Engineer: The target is a HypC/HybG/HupF family hydrogenase formation chaperone from Gammaproteobacteria, and the binder is a nanobody.

Target sequence: MCLAIPVKIERIEDDSTAIADIGGLLKAINISLVADVKAGDYVILHVGFALKKLDEEEAQKTLAMISDIDLHNARTEAAAGI

Starting design: QVQLQESGGGLVQPGGSLRLSCTASESISFILIIGWYRQISGKERELVARIINGLNEEDYSDSVKGRFTITRDNTKNTVYLQMNSLKRGDTAVYYCNAEVPAGFRVVSIWGQGTQVTVSS

Co-folded model of the target and the binder:
Amino acid sequence: MCLAIPVKIERIEDDSTAIADIGGLLKAINISLVADVKAGDYVILHVGFALKKLDEEEAQKTLAMISDIDLHNARTEAAAGI
Amino acid sequence: QVQLQESGGGLVQPGGSLRLSCTASESISFILIIGWYRQISGKERELVARIINGLNEEDYSDSVKGRFTITRDNTKNTVYLQMNSLKRGDTAVYYCNAEVPAGFRVVSIWGQGTQVTVSS
């Protein structure tokens, strides 16, 4: 089961695509469901799609609530495109 | 491709209730976002309520909060909109909408709409 996780946007490729930092690995994700995504923003990533924009404080709180093991597994799945 | 069928619209008095149903032709567990929009005559289509499956969150427009409730039944592939305390201003065509993953892209699917009329 894929966990939705906060990731940071490194750069915008086009209206539907951004490059996100997923635990140190850069991966293309779909941003078409979220308005006004910019480099430096945080988003919640689920199955390759950004579902919601977060400010930095919200992102850090969300990351803090996820166990280290669950976060590692979710990042591994997200980077693999699962 | 997912198809959406709305039902449950009709004529109701102010203060009354209706329940809209939206049934998907395929499992709704794969849909990213599913919910309801409405188009009041002469206005643009606006969000009413939606479920964001990946986040287990519901969004409501301010105009319906506390009066409308969106729910889902995965065994019936159906999303419901319970509309209570209806006002004349809720008169509109209500559309079911789904955002469905198709590889890397998203496909937006719309139902045909169901009329809700609030009038005495």

How does it sit?

Analyst: Every structure here, and every gain, loss or lack of change, is computed rather than measured. Numbering runs sequentially along each chain, not by an antibody scheme.

The binder's L32 in CDR1 and V106 in CDR3 both rest on target L33 and F49. Also in CDR3, E99 meets target L33, P101 meets target F49, and F104 makes a backbone hydrogen bond to target N30. In CDR2, I52 lies against target L51, L55 covers target I44, L51 and K52, and E57 forms a salt bridge with that lysine. This design is the initial template, the running best that each mutant is built from and compared with.

Engineer: What happens with L to I at position 32 and I to T at position 52 of the binder?

Analyst: Predicted affinity decreases sharply, and no reliable pose emerges. Isoleucine branches closer to the backbone than leucine, and threonine brings a hydroxyl toward target L51. Either could disturb the hydrophobic fit.

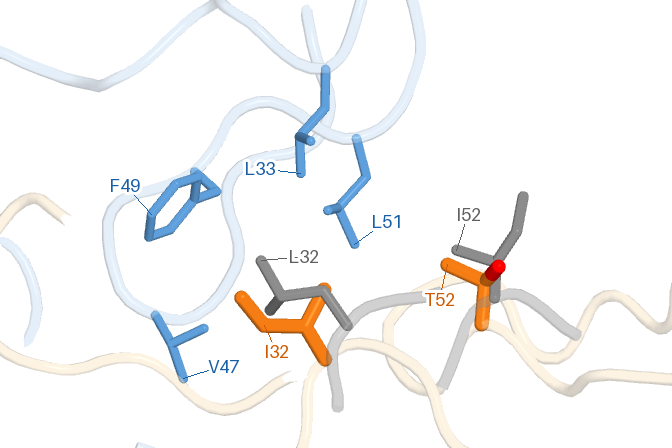
Substitutions at 32 and 52, with old side chains gray, new ones orange, and target L33, V47, F49 and L51 blue. Throughout, dashed lines are the polar contacts of just the one model drawn; only those that persist from model to model count as bonds in the text.

Engineer: And L to P at position 32 with E to T at position 99?

Analyst: The modelled interaction gets much weaker, leaving the placement uncertain. Both original residues lean on target L33, and their shorter replacements may not reach it. Proline also constrains the backbone.

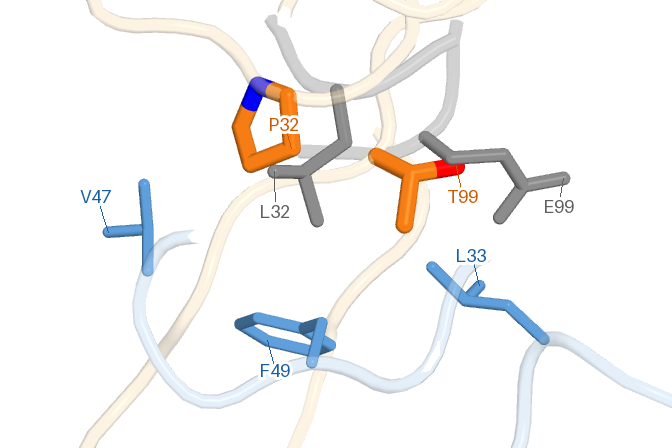
Substitutions at 32 and 99 beside target L33, V47 and F49.

Engineer: What about I to Y at position 33?

Analyst: That is predicted to weaken binding. This CDR1 isoleucine only grazes target L33, yet the mutant has no dependable pose. Perhaps the ring crowds the neighbouring binder loops.

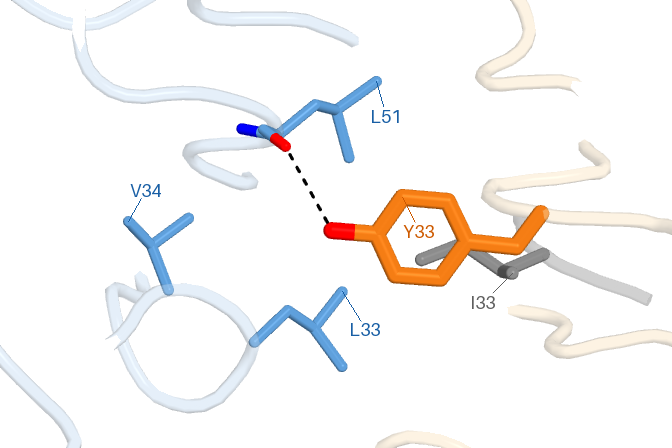
I to Y at position 33 near target L33, V34 and L51.

Engineer: I to V at position 52, with G to E at position 103?

Analyst: Predicted affinity decreases steeply, and the docking becomes unclear. Valine offers target L51 one carbon less, while glutamate puts a charge where a CDR3 glycine brushes target F49. Their effects cannot be separated.

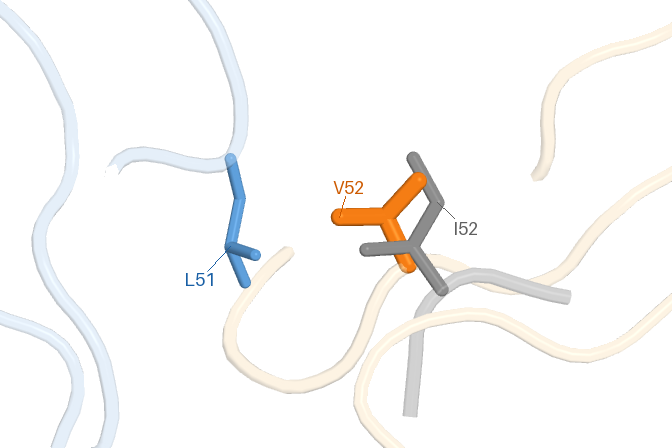
I to V at position 52 beside target L51.

Engineer: How about G to T at position 54 and R to W at position 105?

Analyst: The modelled interaction gets weaker. In CDR2, G54 skims target A4, H46 and L51, whereas threonine presses against H46. In CDR3, tryptophan touches target S16, N30 and F49 as lightly as arginine does. These contacts don't explain the loss.

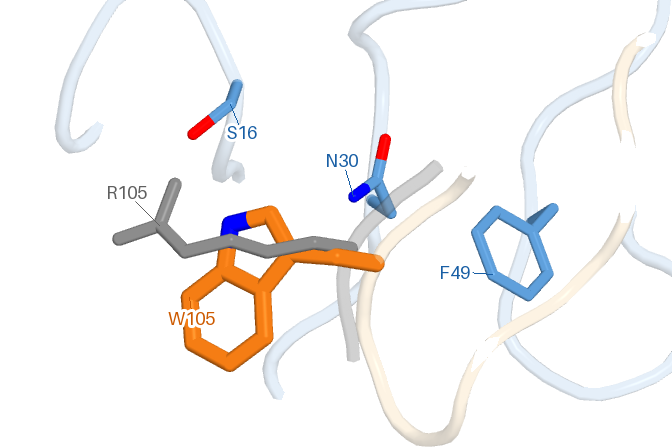
R to W at position 105 near target S16, N30 and F49.

Engineer: E to S at position 57, plus F to N at position 104?

Analyst: Predicted affinity decreases. N104 keeps the hydrogen bond to target N30, which uses the backbone, but S57 loses the salt bridge. Target K52 instead pairs with binder D59 and rests against I52 in place of L55, an exchange that may not fully compensate.

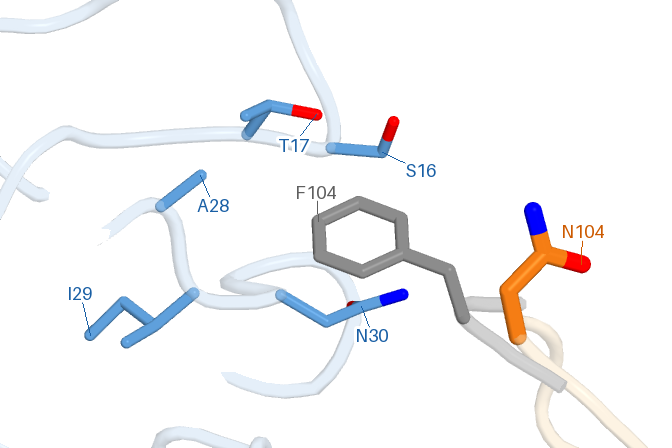
F to N at position 104 near target S16, T17, A28, I29 and N30.

Engineer: What does N to I at position 53 do?

Analyst: It is predicted to strengthen binding, and this mutant becomes the template. Neither residue makes lasting contact with the target, so the effect may be indirect, through the shape of CDR2.

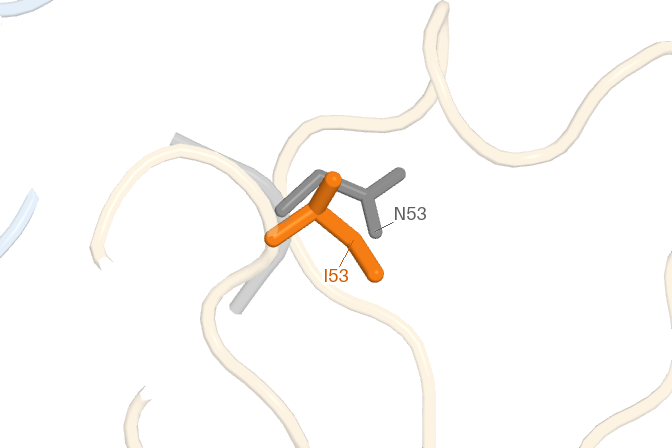
N to I at position 53, with no target residue close enough to draw.

Engineer: And V to S at position 106?

Analyst: The modelled interaction gets far weaker. Valine sits against target L33 and F49, but serine merely brushes F49 and the binder shifts. A small polar group seems a poor cover for this greasy patch.

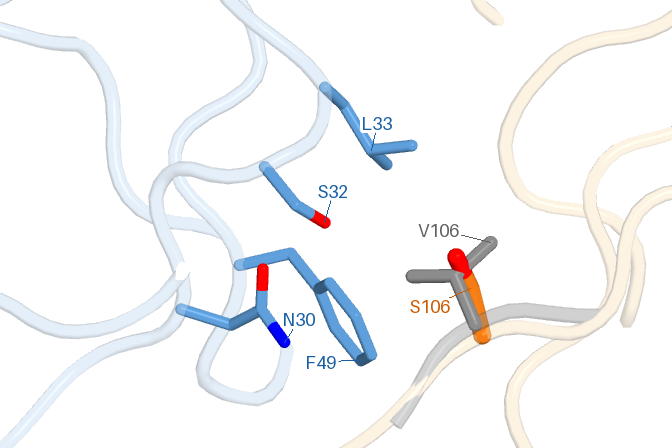
V to S at position 106 near target N30, S32, L33 and F49.

Engineer: L to R at position 32 with V to A at position 106?

Analyst: Predicted affinity decreases greatly, with no trustworthy pose. In this template L32 reaches target L51 as well as L33 and F49. Arginine would bring charge into that patch, while alanine would cover less of it.

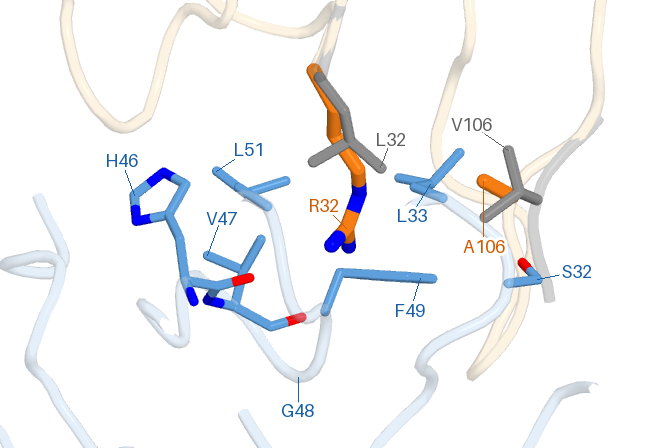
Substitutions at 32 and 106, overlaid on the template's pose, near target S32, L33, H46, V47, G48, F49 and L51.

Engineer: R to G at position 50 and F to Y at position 104?

Analyst: The pair is predicted to weaken binding severely, and the binder finds no clear placement. R50 has no stable target contact but may support CDR2. Tyrosine could in principle keep the backbone bond to target N30, so the cause is unclear.

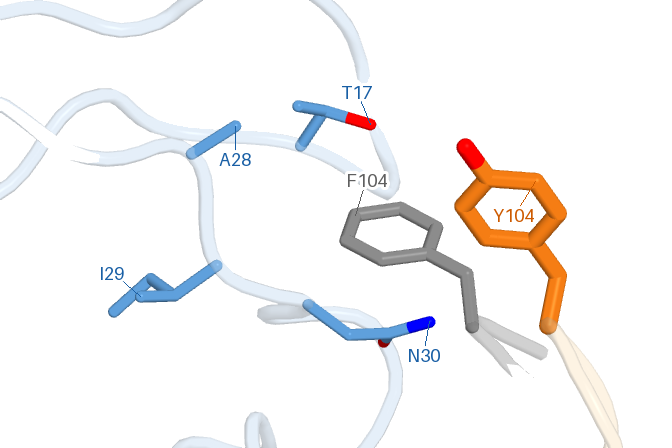
F to Y at position 104 near target T17, A28, I29 and N30.

Engineer: E to Y at position 57 with F to L at position 104?

Analyst: The modelled interaction gets much weaker, and the pose is unresolved. Tyrosine cannot form the salt bridge to target K52, though losing the ring at 104 may also matter.

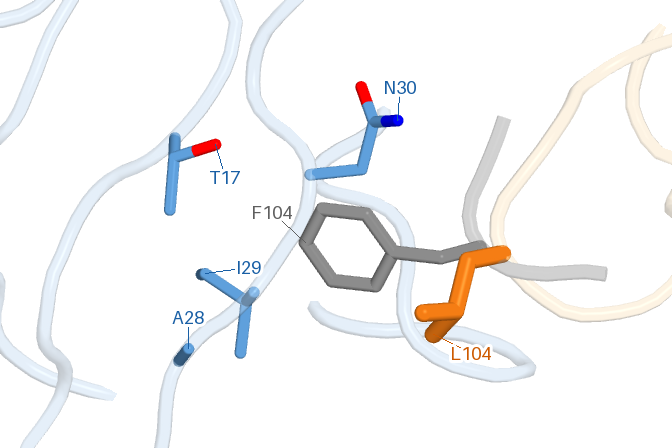
F to L at position 104 near target T17, A28, I29 and N30.

Engineer: What about P to K at position 101 and V to A at position 107?

Analyst: Predicted affinity increases, and both carry forward in the template. Lysine keeps proline's contact with target F49, extends along target V47 and hydrogen bonds to its backbone. A long chain with a polar tip plausibly suits that spot. Neither residue at 107 holds a target contact, but an indirect contribution remains possible.

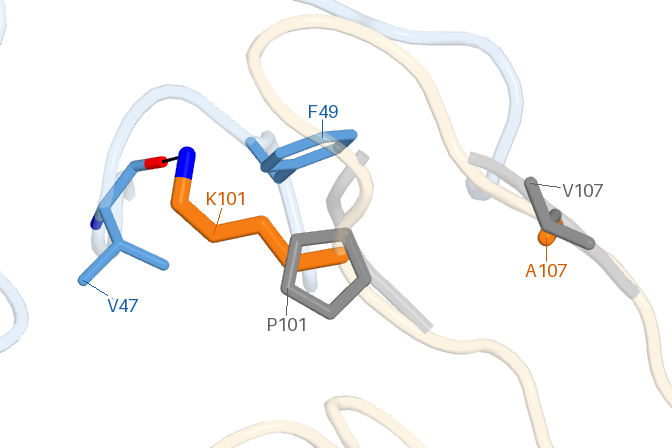
Substitutions at 101 and 107 with target V47 and F49.

Engineer: E to L at position 57 and E to L at position 99?

Analyst: Together they are predicted to weaken binding greatly, with no convincing pose. E57 both lies against target K52 and pairs with its charge, and leucine could only do the first. The change at 99, beside target L33, may add to the loss.

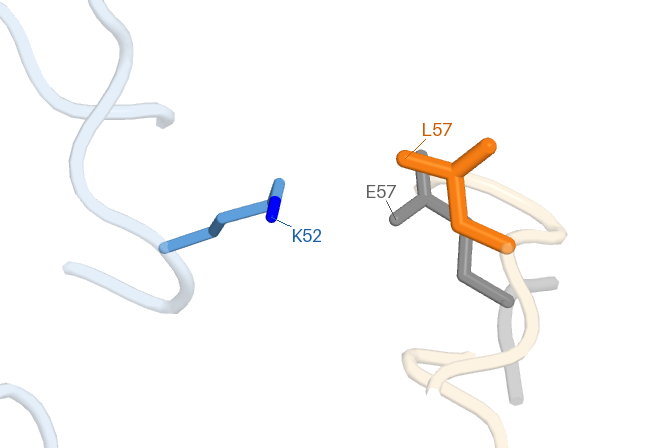
E to L at position 57 beside target K52.

Engineer: I to N at position 52, with F to G at position 104?

Analyst: Predicted affinity decreases markedly, and the arrangement is uncertain. Asparagine is a polar partner for target L51, and glycine may loosen the backbone that bonds to target N30.

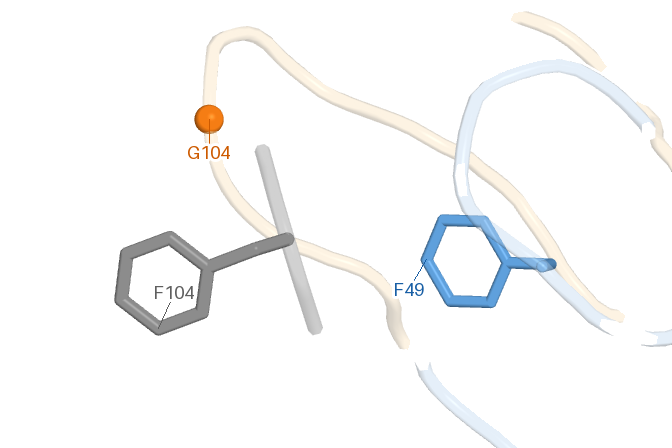
F to G at position 104, overlaid on the template's pose, near target F49.

Engineer: L to Y at position 32 and G to R at position 103?

Analyst: The modelled interaction gets far weaker. The binder docks differently: Y32 leaves target L33 and F49 for target D68 and L71, hydrogen bonding to the D68 backbone. R103 lacks even glycine's light touch on target F49.

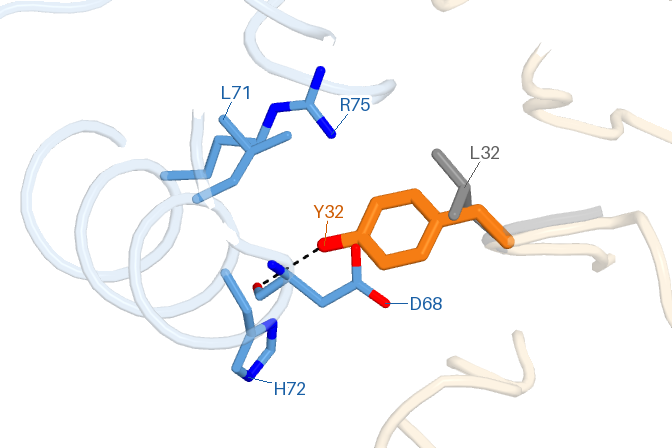
L to Y at position 32, with the template overlaid on the mutant's pose, near target D68, L71, H72 and R75.

Engineer: And L to Y at position 32 alone?

Analyst: Predicted affinity again decreases sharply, this time without a credible pose. Tyrosine therefore suffices for a large loss, probably because it fits poorly in leucine's space against target L33 and F49.

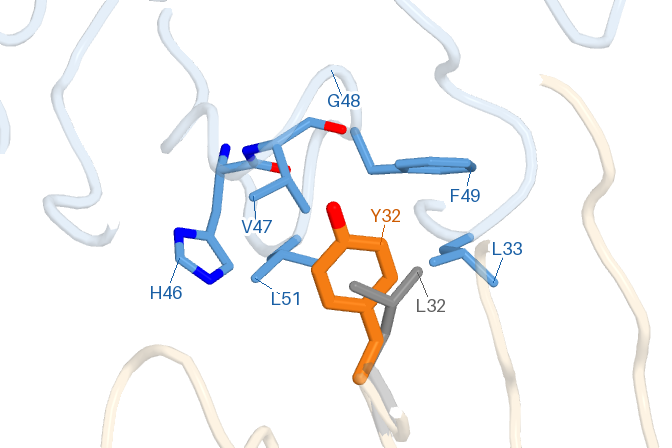
L to Y at position 32, overlaid on the template's pose, near target L33, H46, V47, G48, F49 and L51.

Engineer: L to F at position 55 with F to Y at position 104?

Analyst: This is predicted to weaken binding substantially, leaving the pose in doubt. A rigid ring may not fit among target I44, L51 and K52 as leucine does. However, Y104 appears in both this and an earlier large loss, so it could be responsible.

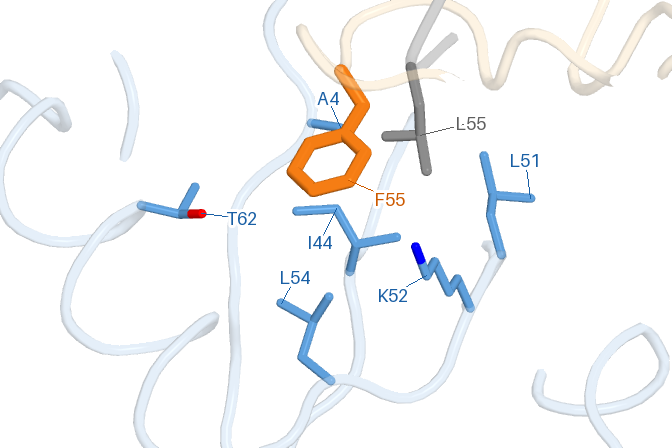
L to F at position 55 near target A4, I44, L51, K52, L54 and T62.

Engineer: F to G at position 30 and G to V at position 54?

Analyst: The modelled interaction gets stronger, and the template takes both. Valine turns glycine's glancing contacts into packing against target L3 and H46. Binder I52 gains target K52 and F104 gains target A79, while L55 loses target L51. Position 30 in CDR1 has no persistent target contact either way. Valine may fill a gap, but its share of the gain isn't isolated.

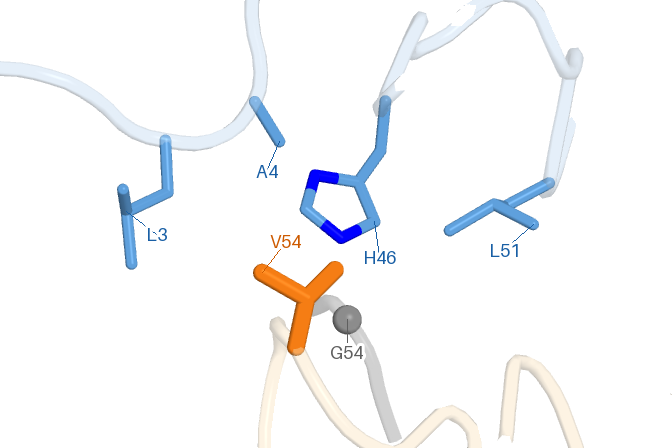
G to V at position 54 near target L3, A4, H46 and L51.

Engineer: L to N at position 32 with V to P at position 54?

Analyst: Predicted affinity decreases heavily, and the binder adopts another pose. N32 keeps target L33 and hydrogen bonds to the backbone of target S32, but loses F49. P54 moves from target L3 and H46 to L33 and F49. The new contacts apparently cannot replace the original packing.

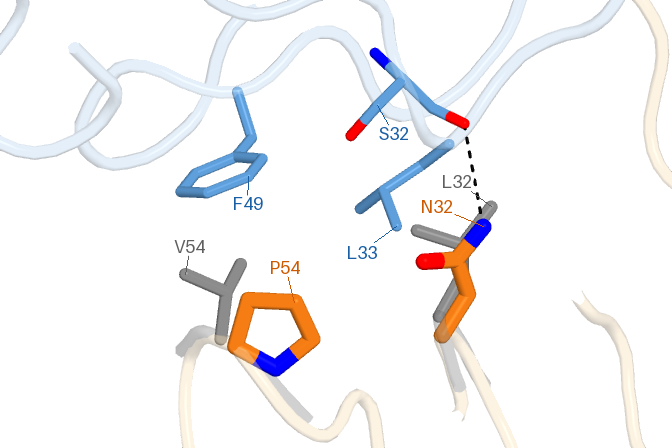
Substitutions at 32 and 54, with the template overlaid on the mutant's pose, near target S32, L33 and F49.

Engineer: Which design comes out best overall?

Analyst: The one carrying G30, I53, V54, K101 and A107. Its modelled interaction is much stronger than the starting design's, though confidence in the interface is only moderate.

Final design: QVQLQESGGGLVQPGGSLRLSCTASESISGILIIGWYRQISGKERELVARIIIVLNEEDYSDSVKGRFTITRDNTKNTVYLQMNSLKRGDTAVYYCNAEVKAGFRVASIWGQGTQVTVSS

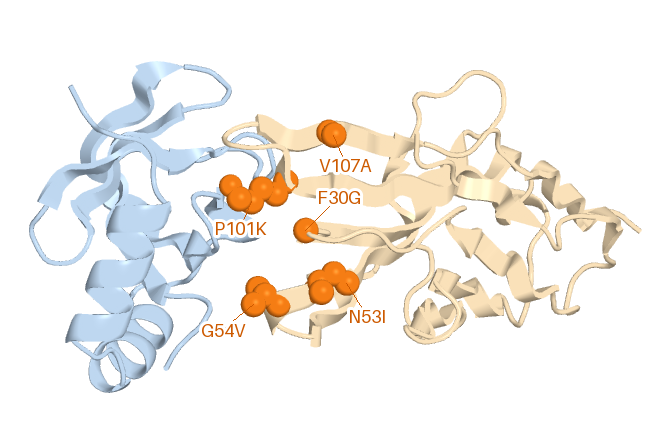
The final complex, with the target pale blue, the binder pale orange and side chains that differ from the start as orange spheres.

Engineer: So what does this target want from a binder?

Analyst: The predictions favor aliphatic cover for target L33 and F49, from binder L32 and V106, supported by I33 and E99 against L33. In CDR2 they favor hydrophobic side chains: I52 on target L51 and K52, V54 on target L3 and H46, and L55 on target I44 and K52. Isoleucine at 53 seems to help indirectly.

They also favor an acid at 57 for target K52, and a long lysine at 101 along target V47 and F49, although its hydrogen bond is not evident in the final model. F104 supplies a backbone bond to target N30 and contact with target A79.

The clearest things to avoid are tyrosine at 32 or 33 and serine at 106, each predicted to weaken binding alone. Replacing I52, L55, E57, E99, G103 or F104 also looks unfavorable, but that evidence comes only from paired substitutions.